# A nanobody against a Tox-REase-7 domain

## The starting interface

The starting design is a 114-residue nanobody that meets its target with both its CDR loops and its framework. The target is a Tox-REase-7 domain-containing protein from Tsukamurella spumae, possibly just one domain of it.

Target sequence: MWLAASDLNPVMHSRSGRAGKTLAQIQRNNAAGLEGANWLARNQYPGAIVDKAKFEIPGLGGRRVDILTQNLTAIEVKTGETAYASVRDQVAKDAILNQGAVQGVRSVEWVFMKSVFTGKGGPDQALINALNAAGIPWKVI

Starting nanobody: DVQLQESGGGLVQAGGSLRLSCAASGSISSFNSMGWWRQAPGKEREFVARIYKDGDTMLADSVKGRFTISIDSAENTLALQMNRLKPEDTAVYYCFANRRRSYWGQGTQVTVSS

Predicted structure:
Amino acid sequence: MWLAASDLNPVMHSRSGRAGKTLAQIQRNNAAGLEGANWLARNQYPGAIVDKAKFEIPGLGGRRVDILTQNLTAIEVKTGETAYASVRDQVAKDAILNQGAVQGVRSVEWVFMKSVFTGKGGPDQALINALNAAGIPWKVI
Amino acid sequence: DVQLQESGGGLVQAGGSLRLSCAASGSISSFNSMGWWRQAPGKEREFVARIYKDGDTMLADSVKGRFTISIDSAENTLALQMNRLKPEDTAVYYCFANRRRSYWGQGTQVTVSS
């Protein structure tokens, strides 16, 4: 697509309802997230499955993981600032995956990436507390 | 229910070695994984090492080449061998184990003097 971000300005504010995101914000968030997962897998986890592995969590439903390593570690990749309230269900499911109780996953790790455009990213304190309590390693890069 | 108890902490000079142990009240072979986390004063708890039921291991980058995690089936204990210790390794070290839930020990203090 040859359109610049400014060419895609949603001049019609009715497109996105309240506080709708610009196309550039959506692209940055999606691209940074996918690029982050792909970069991490390519650079640190040869043979990993990206964005395809899905597991059924007893009592909690399905969970598609961002990266599944050859060593069966599921890695969740977050870009930008992340509040526990927005990911509470993901943390609950990942706590069970991290216990090795679901076939195909032995552990979980969370990686927080700063946005390539804003320079901001990382978990809030509530999310840090929840990940630590679940024994889920995490880092900010 | 499972109880974990760490031992082997203490004061050691930089460059020295220390071996931590974690005793479990149930059979260690029943866990899907066990490992170690640590917390330095004023810092968040951080992952150190994990060992899986099949013997495969995972170590944090900051300790690779210096720390070794192992299971002693005869003693029913998890061990962490810490070599070439640095002052930044000073922390409370916690044992953890996973089965149908996570279990944590009370922690043991490791202090590395410069």

Numbering is sequential along each chain rather than by an antibody scheme. All structures and binding changes here are computed, not measured.

The binder's framework residues W37, F47 and W104 cover the target's G135–P137 loop and the end of the preceding helix, while E44 hydrogen-bonds to target Q125. In CDR2, R50 and Y52 lie against target S107, and D54 and D56 form salt bridges with target R106. Binder N32 in CDR1 and binder N98 in CDR3 meet the target around Q99. Each variant is made from, and compared with, the best design so far, called the incumbent.

## The flanks of CDR2

R50K changes an arginine that hydrogen-bonds to target N98 and the backbone of target G135, and rests against S107. The variant ranks far worse, and the model cannot place it reliably. Lysine keeps the charge, so the arginine's reach or flat guanidinium group probably matters.

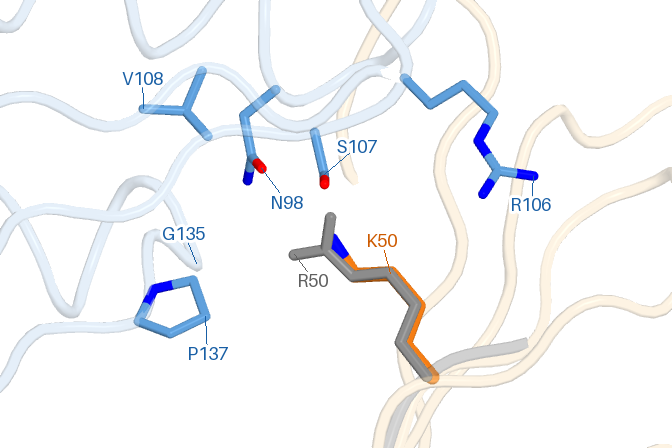
R50K near target N98, S107, G135 and P137, with the old side chain gray, the new one orange and target residues blue. These views use one predicted model apiece and draw its polar contacts as dashes; the text follows the consensus of the predictions, so the two can differ.

M58E replaces a methionine that only grazes target E109. Predicted binding is stronger, and this variant becomes the incumbent. The glutamate brushes target T73 and R106, and may benefit from the latter's positive charge. Binder R50 loses both hydrogen bonds, so these are evidently dispensable.

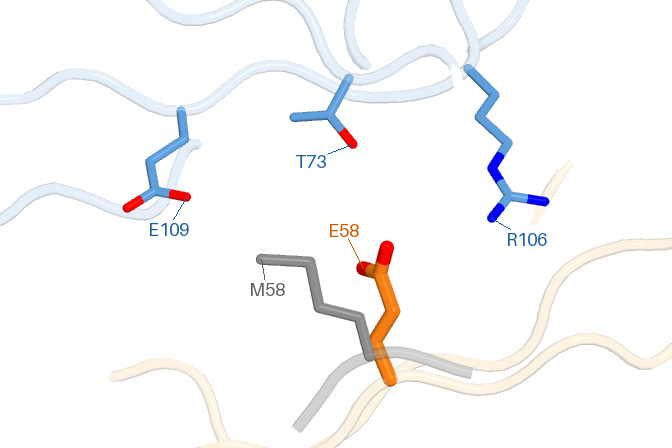
M58E with target T73, R106 and E109.

## The loops facing target Q99 and R106

N98Y alters the binder's CDR3 asparagine, which in the incumbent lies against target Q99 and hydrogen-bonds to the backbone of the target's own N98. The variant falls far behind in the prediction, with no dependable docking arrangement. A large ring may not fit where the small amide sits.

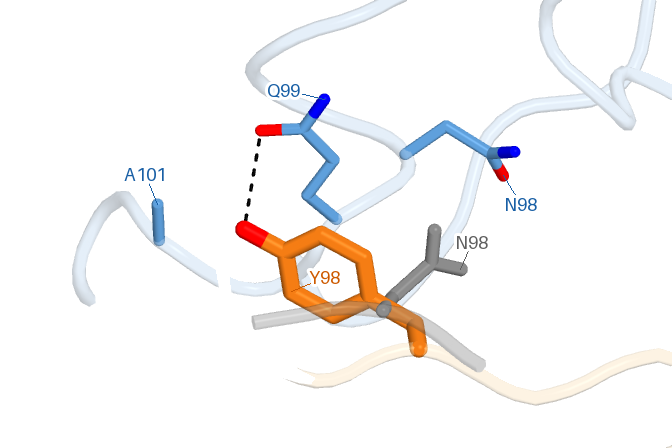
Binder N98Y with target N98, Q99 and A101.

Y52W+R101T changes a CDR2 tyrosine that lies against target R106 and S107 and hydrogen-bonds to the serine, along with a CDR3 arginine that skims target Q99. The pair ranks far worse and yields no trustworthy complex. Losing the tyrosine's contacts is a plausible cause, though the two mutations are not separated.

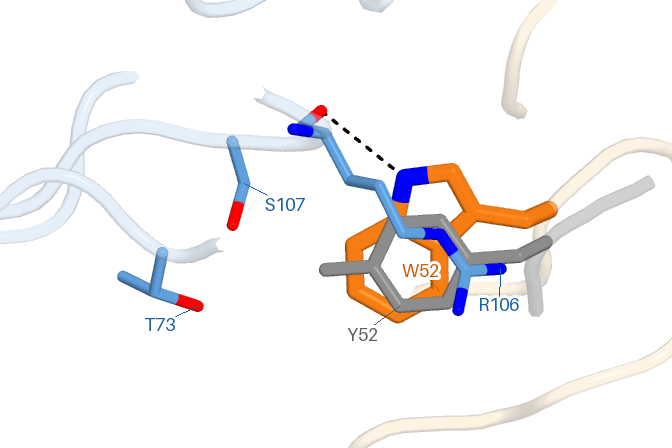
Y52W with target T73, R106 and S107.

N32V+R101K alters the same arginine and the CDR1 asparagine, which hydrogen-bonds to the backbone of target Q99 and touches G100. The modelled interface deteriorates sharply. Valine contacts target G100 and R106 but loses the hydrogen bond, while lysine still only skims Q99. In the framework, W37 gains contact with target N132 and E44 loses W138. The missing hydrogen bond is the likelier cause, but neither mutation is tested alone.

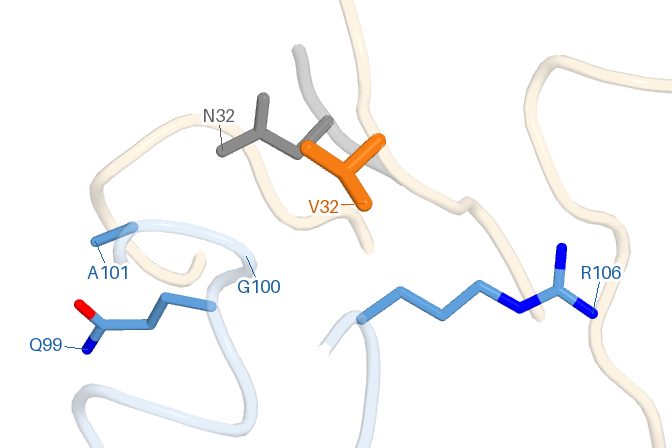
N32V with target Q99, G100, A101 and R106.

R101G removes the side chain that makes that slight contact with target Q99. The variant comes out ahead in the prediction and is the new incumbent, retaining M58E. The binder's backbone at position 101 now hydrogen-bonds to Q99, perhaps because the loop can settle differently without the long arginine.

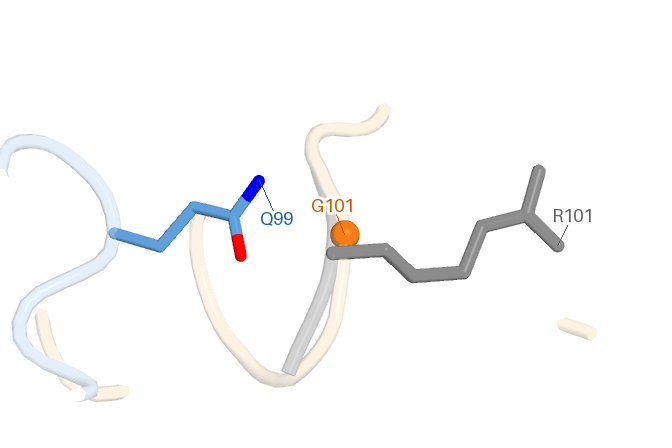
R101G with target Q99.

D56G+F96S removes a CDR2 aspartate salt-bridged to target R106 and a CDR3 phenylalanine lying against target A134 and G135. Predicted binding is weaker. Neither new residue keeps a consistent hold on the target, and binder N98 loses its hydrogen bond, although R50 regains both of its own. The lost charge pair, the lost nonpolar cover or both could be responsible.

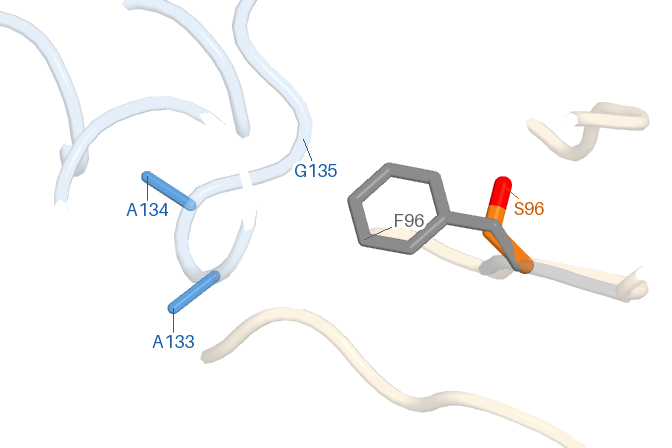
F96S with target A133, A134 and G135.

S33A changes a CDR1 serine that has no persistent contact with the target. It ranks far worse, and the model finds no reliable placement. Contacts do not explain this, though the hydroxyl might support the binder's own loop structure.

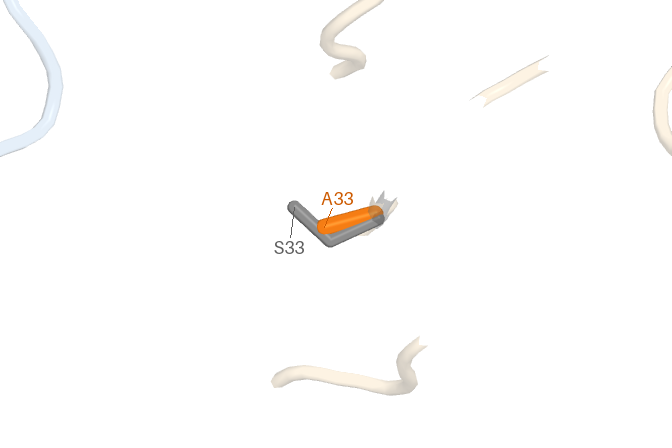
S33A laid onto the earlier design's pose, with no target residue close enough to be drawn.

## CDR2 against target R106 and S107

Y52D puts an acid in place of the tyrosine that contacts target R106 and S107. The prediction puts it far behind, without a credible bound arrangement. Another negative charge near R106 apparently cannot replace the tyrosine's ring and reach.

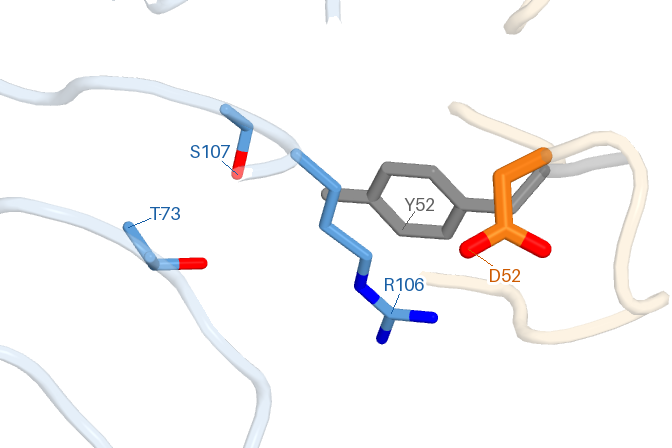
Y52D laid onto the earlier design's pose, with target T73, R106 and S107.

Y52H+D56T changes that tyrosine together with the aspartate salt-bridged to target R106. Predicted binding is much weaker. Histidine still leans on R106 but loses S107, and threonine only grazes R106. Elsewhere, binder G101 loses its hydrogen bond and W104 its contact with target G135. New contacts from binder N32 to target Q99, and from R50 to target N98 and P137, do not make up the difference.

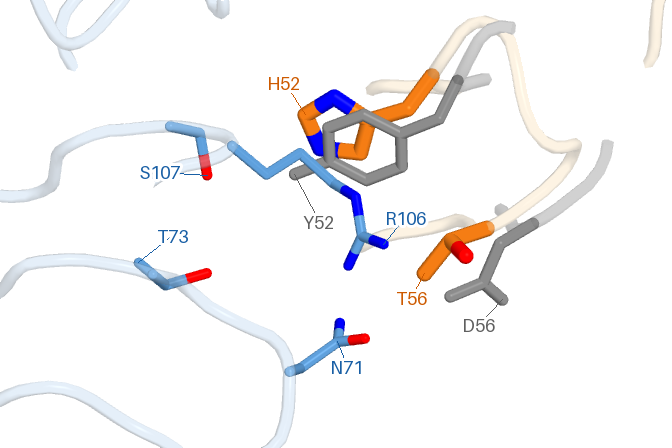
Y52H+D56T with target N71, T73, R106 and S107.

Y52H alone tests the tyrosine's contacts with target R106 and S107 while keeping binder D56. It too ranks far worse. Histidine again holds only R106, with the same changes at binder R50, G101 and W104. This mutation is thus enough for a large predicted loss, probably because the shorter ring cannot reach S107 as tyrosine does.

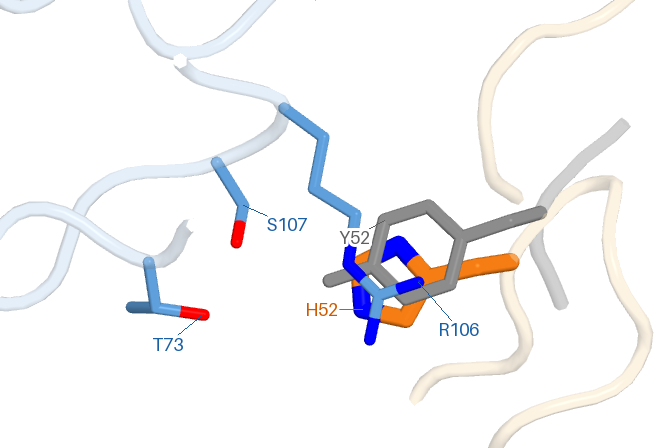
Y52H with target T73, R106 and S107.

## CDR3 and its surroundings

N98D gives a negative charge to the binder asparagine that touches target Q99 and hydrogen-bonds to the backbone of target N98. The variant comes out far behind in the prediction and cannot be docked with confidence. Aspartate is similar in size but cannot donate a side-chain hydrogen bond. Taken with N98Y, this suggests a need for a small, neutral polar group.

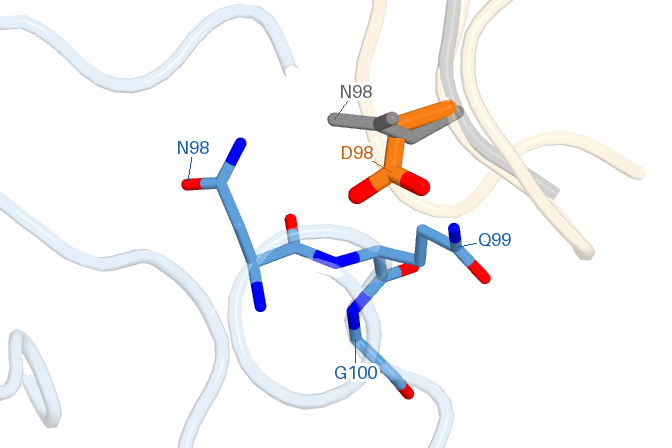
Binder N98D laid onto the earlier design's pose, with target N98, Q99 and G100.

S102Q lengthens a CDR3 serine in light contact with target Q99 and A134. The modelled interface deteriorates. Glutamine rests on A134 and hydrogen-bonds to the backbones of A134 and G135, while binder W37 gains contact with target N132 and E58 bonds to target T73. However, binder F96 loses A134 and G135, and W104 loses its bond to the backbone of target A133. The longer side chain seems to displace its neighbours from a surface they already serve.

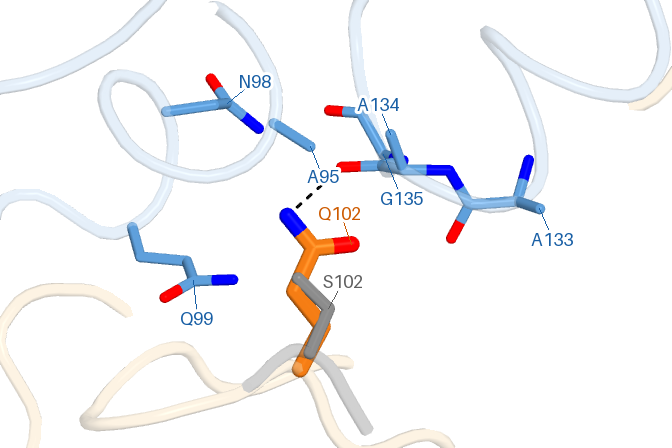
S102Q with target A95, N98, Q99, A133, A134 and G135.

N32T+R99T changes the asparagine bonded to the backbone of target Q99 and a CDR3 arginine that brushes the same residue. The ranking is essentially unchanged, and the incumbent stays. T32 preserves the hydrogen bond and the contact with target G100, and T99 still brushes Q99. Threonine resembles valine in shape but carries a hydroxyl, so the contrast with N32V+R101K supports a need for hydrogen bonding at position 32, although both variants carry a second mutation.

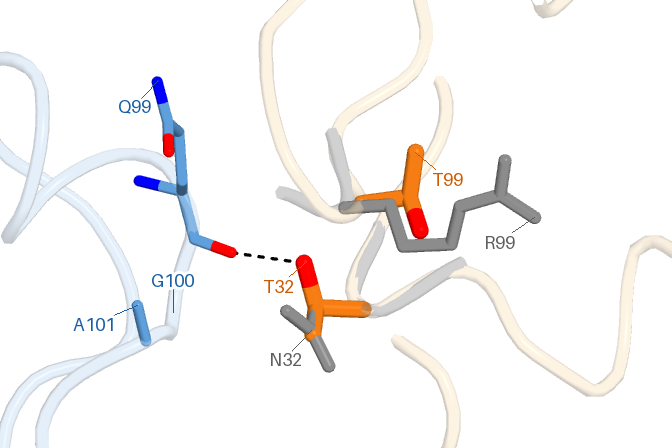
N32T+R99T with target Q99, G100 and A101.

F96I+G101P replaces the phenylalanine against target A134 and G135 and the glycine whose backbone bonds to target Q99. The modelled interface improves, making this the incumbent. Both new residues touch the target only lightly, isoleucine at G135 and proline at Q99. The hydrogen bonds from binder positions 98 and 101 disappear, as does E44's contact with target W138.

The gains lie elsewhere: binder R100 bonds to the backbone of target P58 and lies against target I96, and binder N32 adds a bond to the backbone of target G100. Proline may hold CDR3 in a shape that presents R100, but the credit cannot be divided between the two mutations.

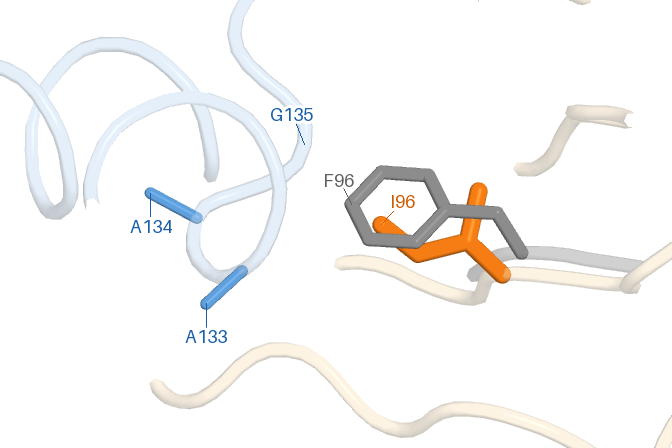
F96I with target A133, A134 and G135.

## The base of CDR2

R50H replaces an arginine that now makes only glancing contacts with target N98, S107, G135 and P137. Predicted binding is far weaker, with no reliable placement. Such light contacts hardly explain the loss. Since lysine also fares badly, arginine may fill space or support neighbouring binder side chains in a way neither substitute can.

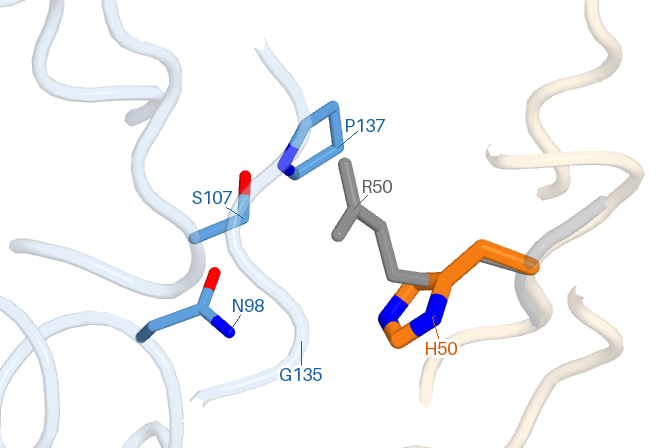
R50H laid onto the earlier design's pose, with target N98, S107, G135 and P137.

## What the target wants from a binder

The best design carries M58E+F96I+R101P, the proline arriving by way of glycine. It ranks far better than the start, and its interface is predicted with confidence.

Final nanobody: DVQLQESGGGLVQAGGSLRLSCAASGSISSFNSMGWWRQAPGKEREFVARIYKDGDTELADSVKGRFTISIDSAENTLALQMNRLKPEDTAVYYCIANRRPSYWGQGTQVTVSS

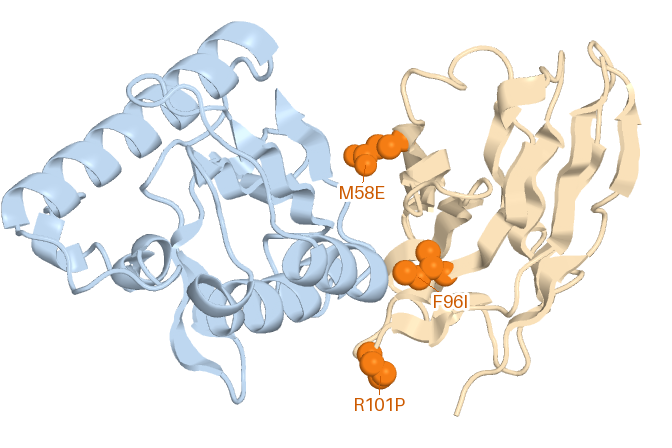
The whole final complex, with the target pale blue, the binder pale orange and side chains that differ from the start as orange spheres.

The predictions favor tyrosine at binder position 52, against target R106 and S107, with acidic residues nearby at 54, 56 and 58. Around target Q99 and G100, they favor a small hydrogen-bonding side chain at binder 32 and asparagine at binder 98. Glycine at 101, or proline there together with isoleucine at 96, ranks better than the original residues, and the latter pairing brings R100 to target P58 and I96.

The binder's aromatic W37, F47 and W104 cover the target from N132 to P137, while E44 hydrogen-bonds to target Q125 and N132. These framework residues carry much of the modelled interface, though no variant tests them.

The predictions argue against replacing Y52, putting tyrosine or aspartate at binder 98, or lengthening S102 to glutamine. They also favor keeping R50 and S33, whose importance is greater than their sparse contacts suggest.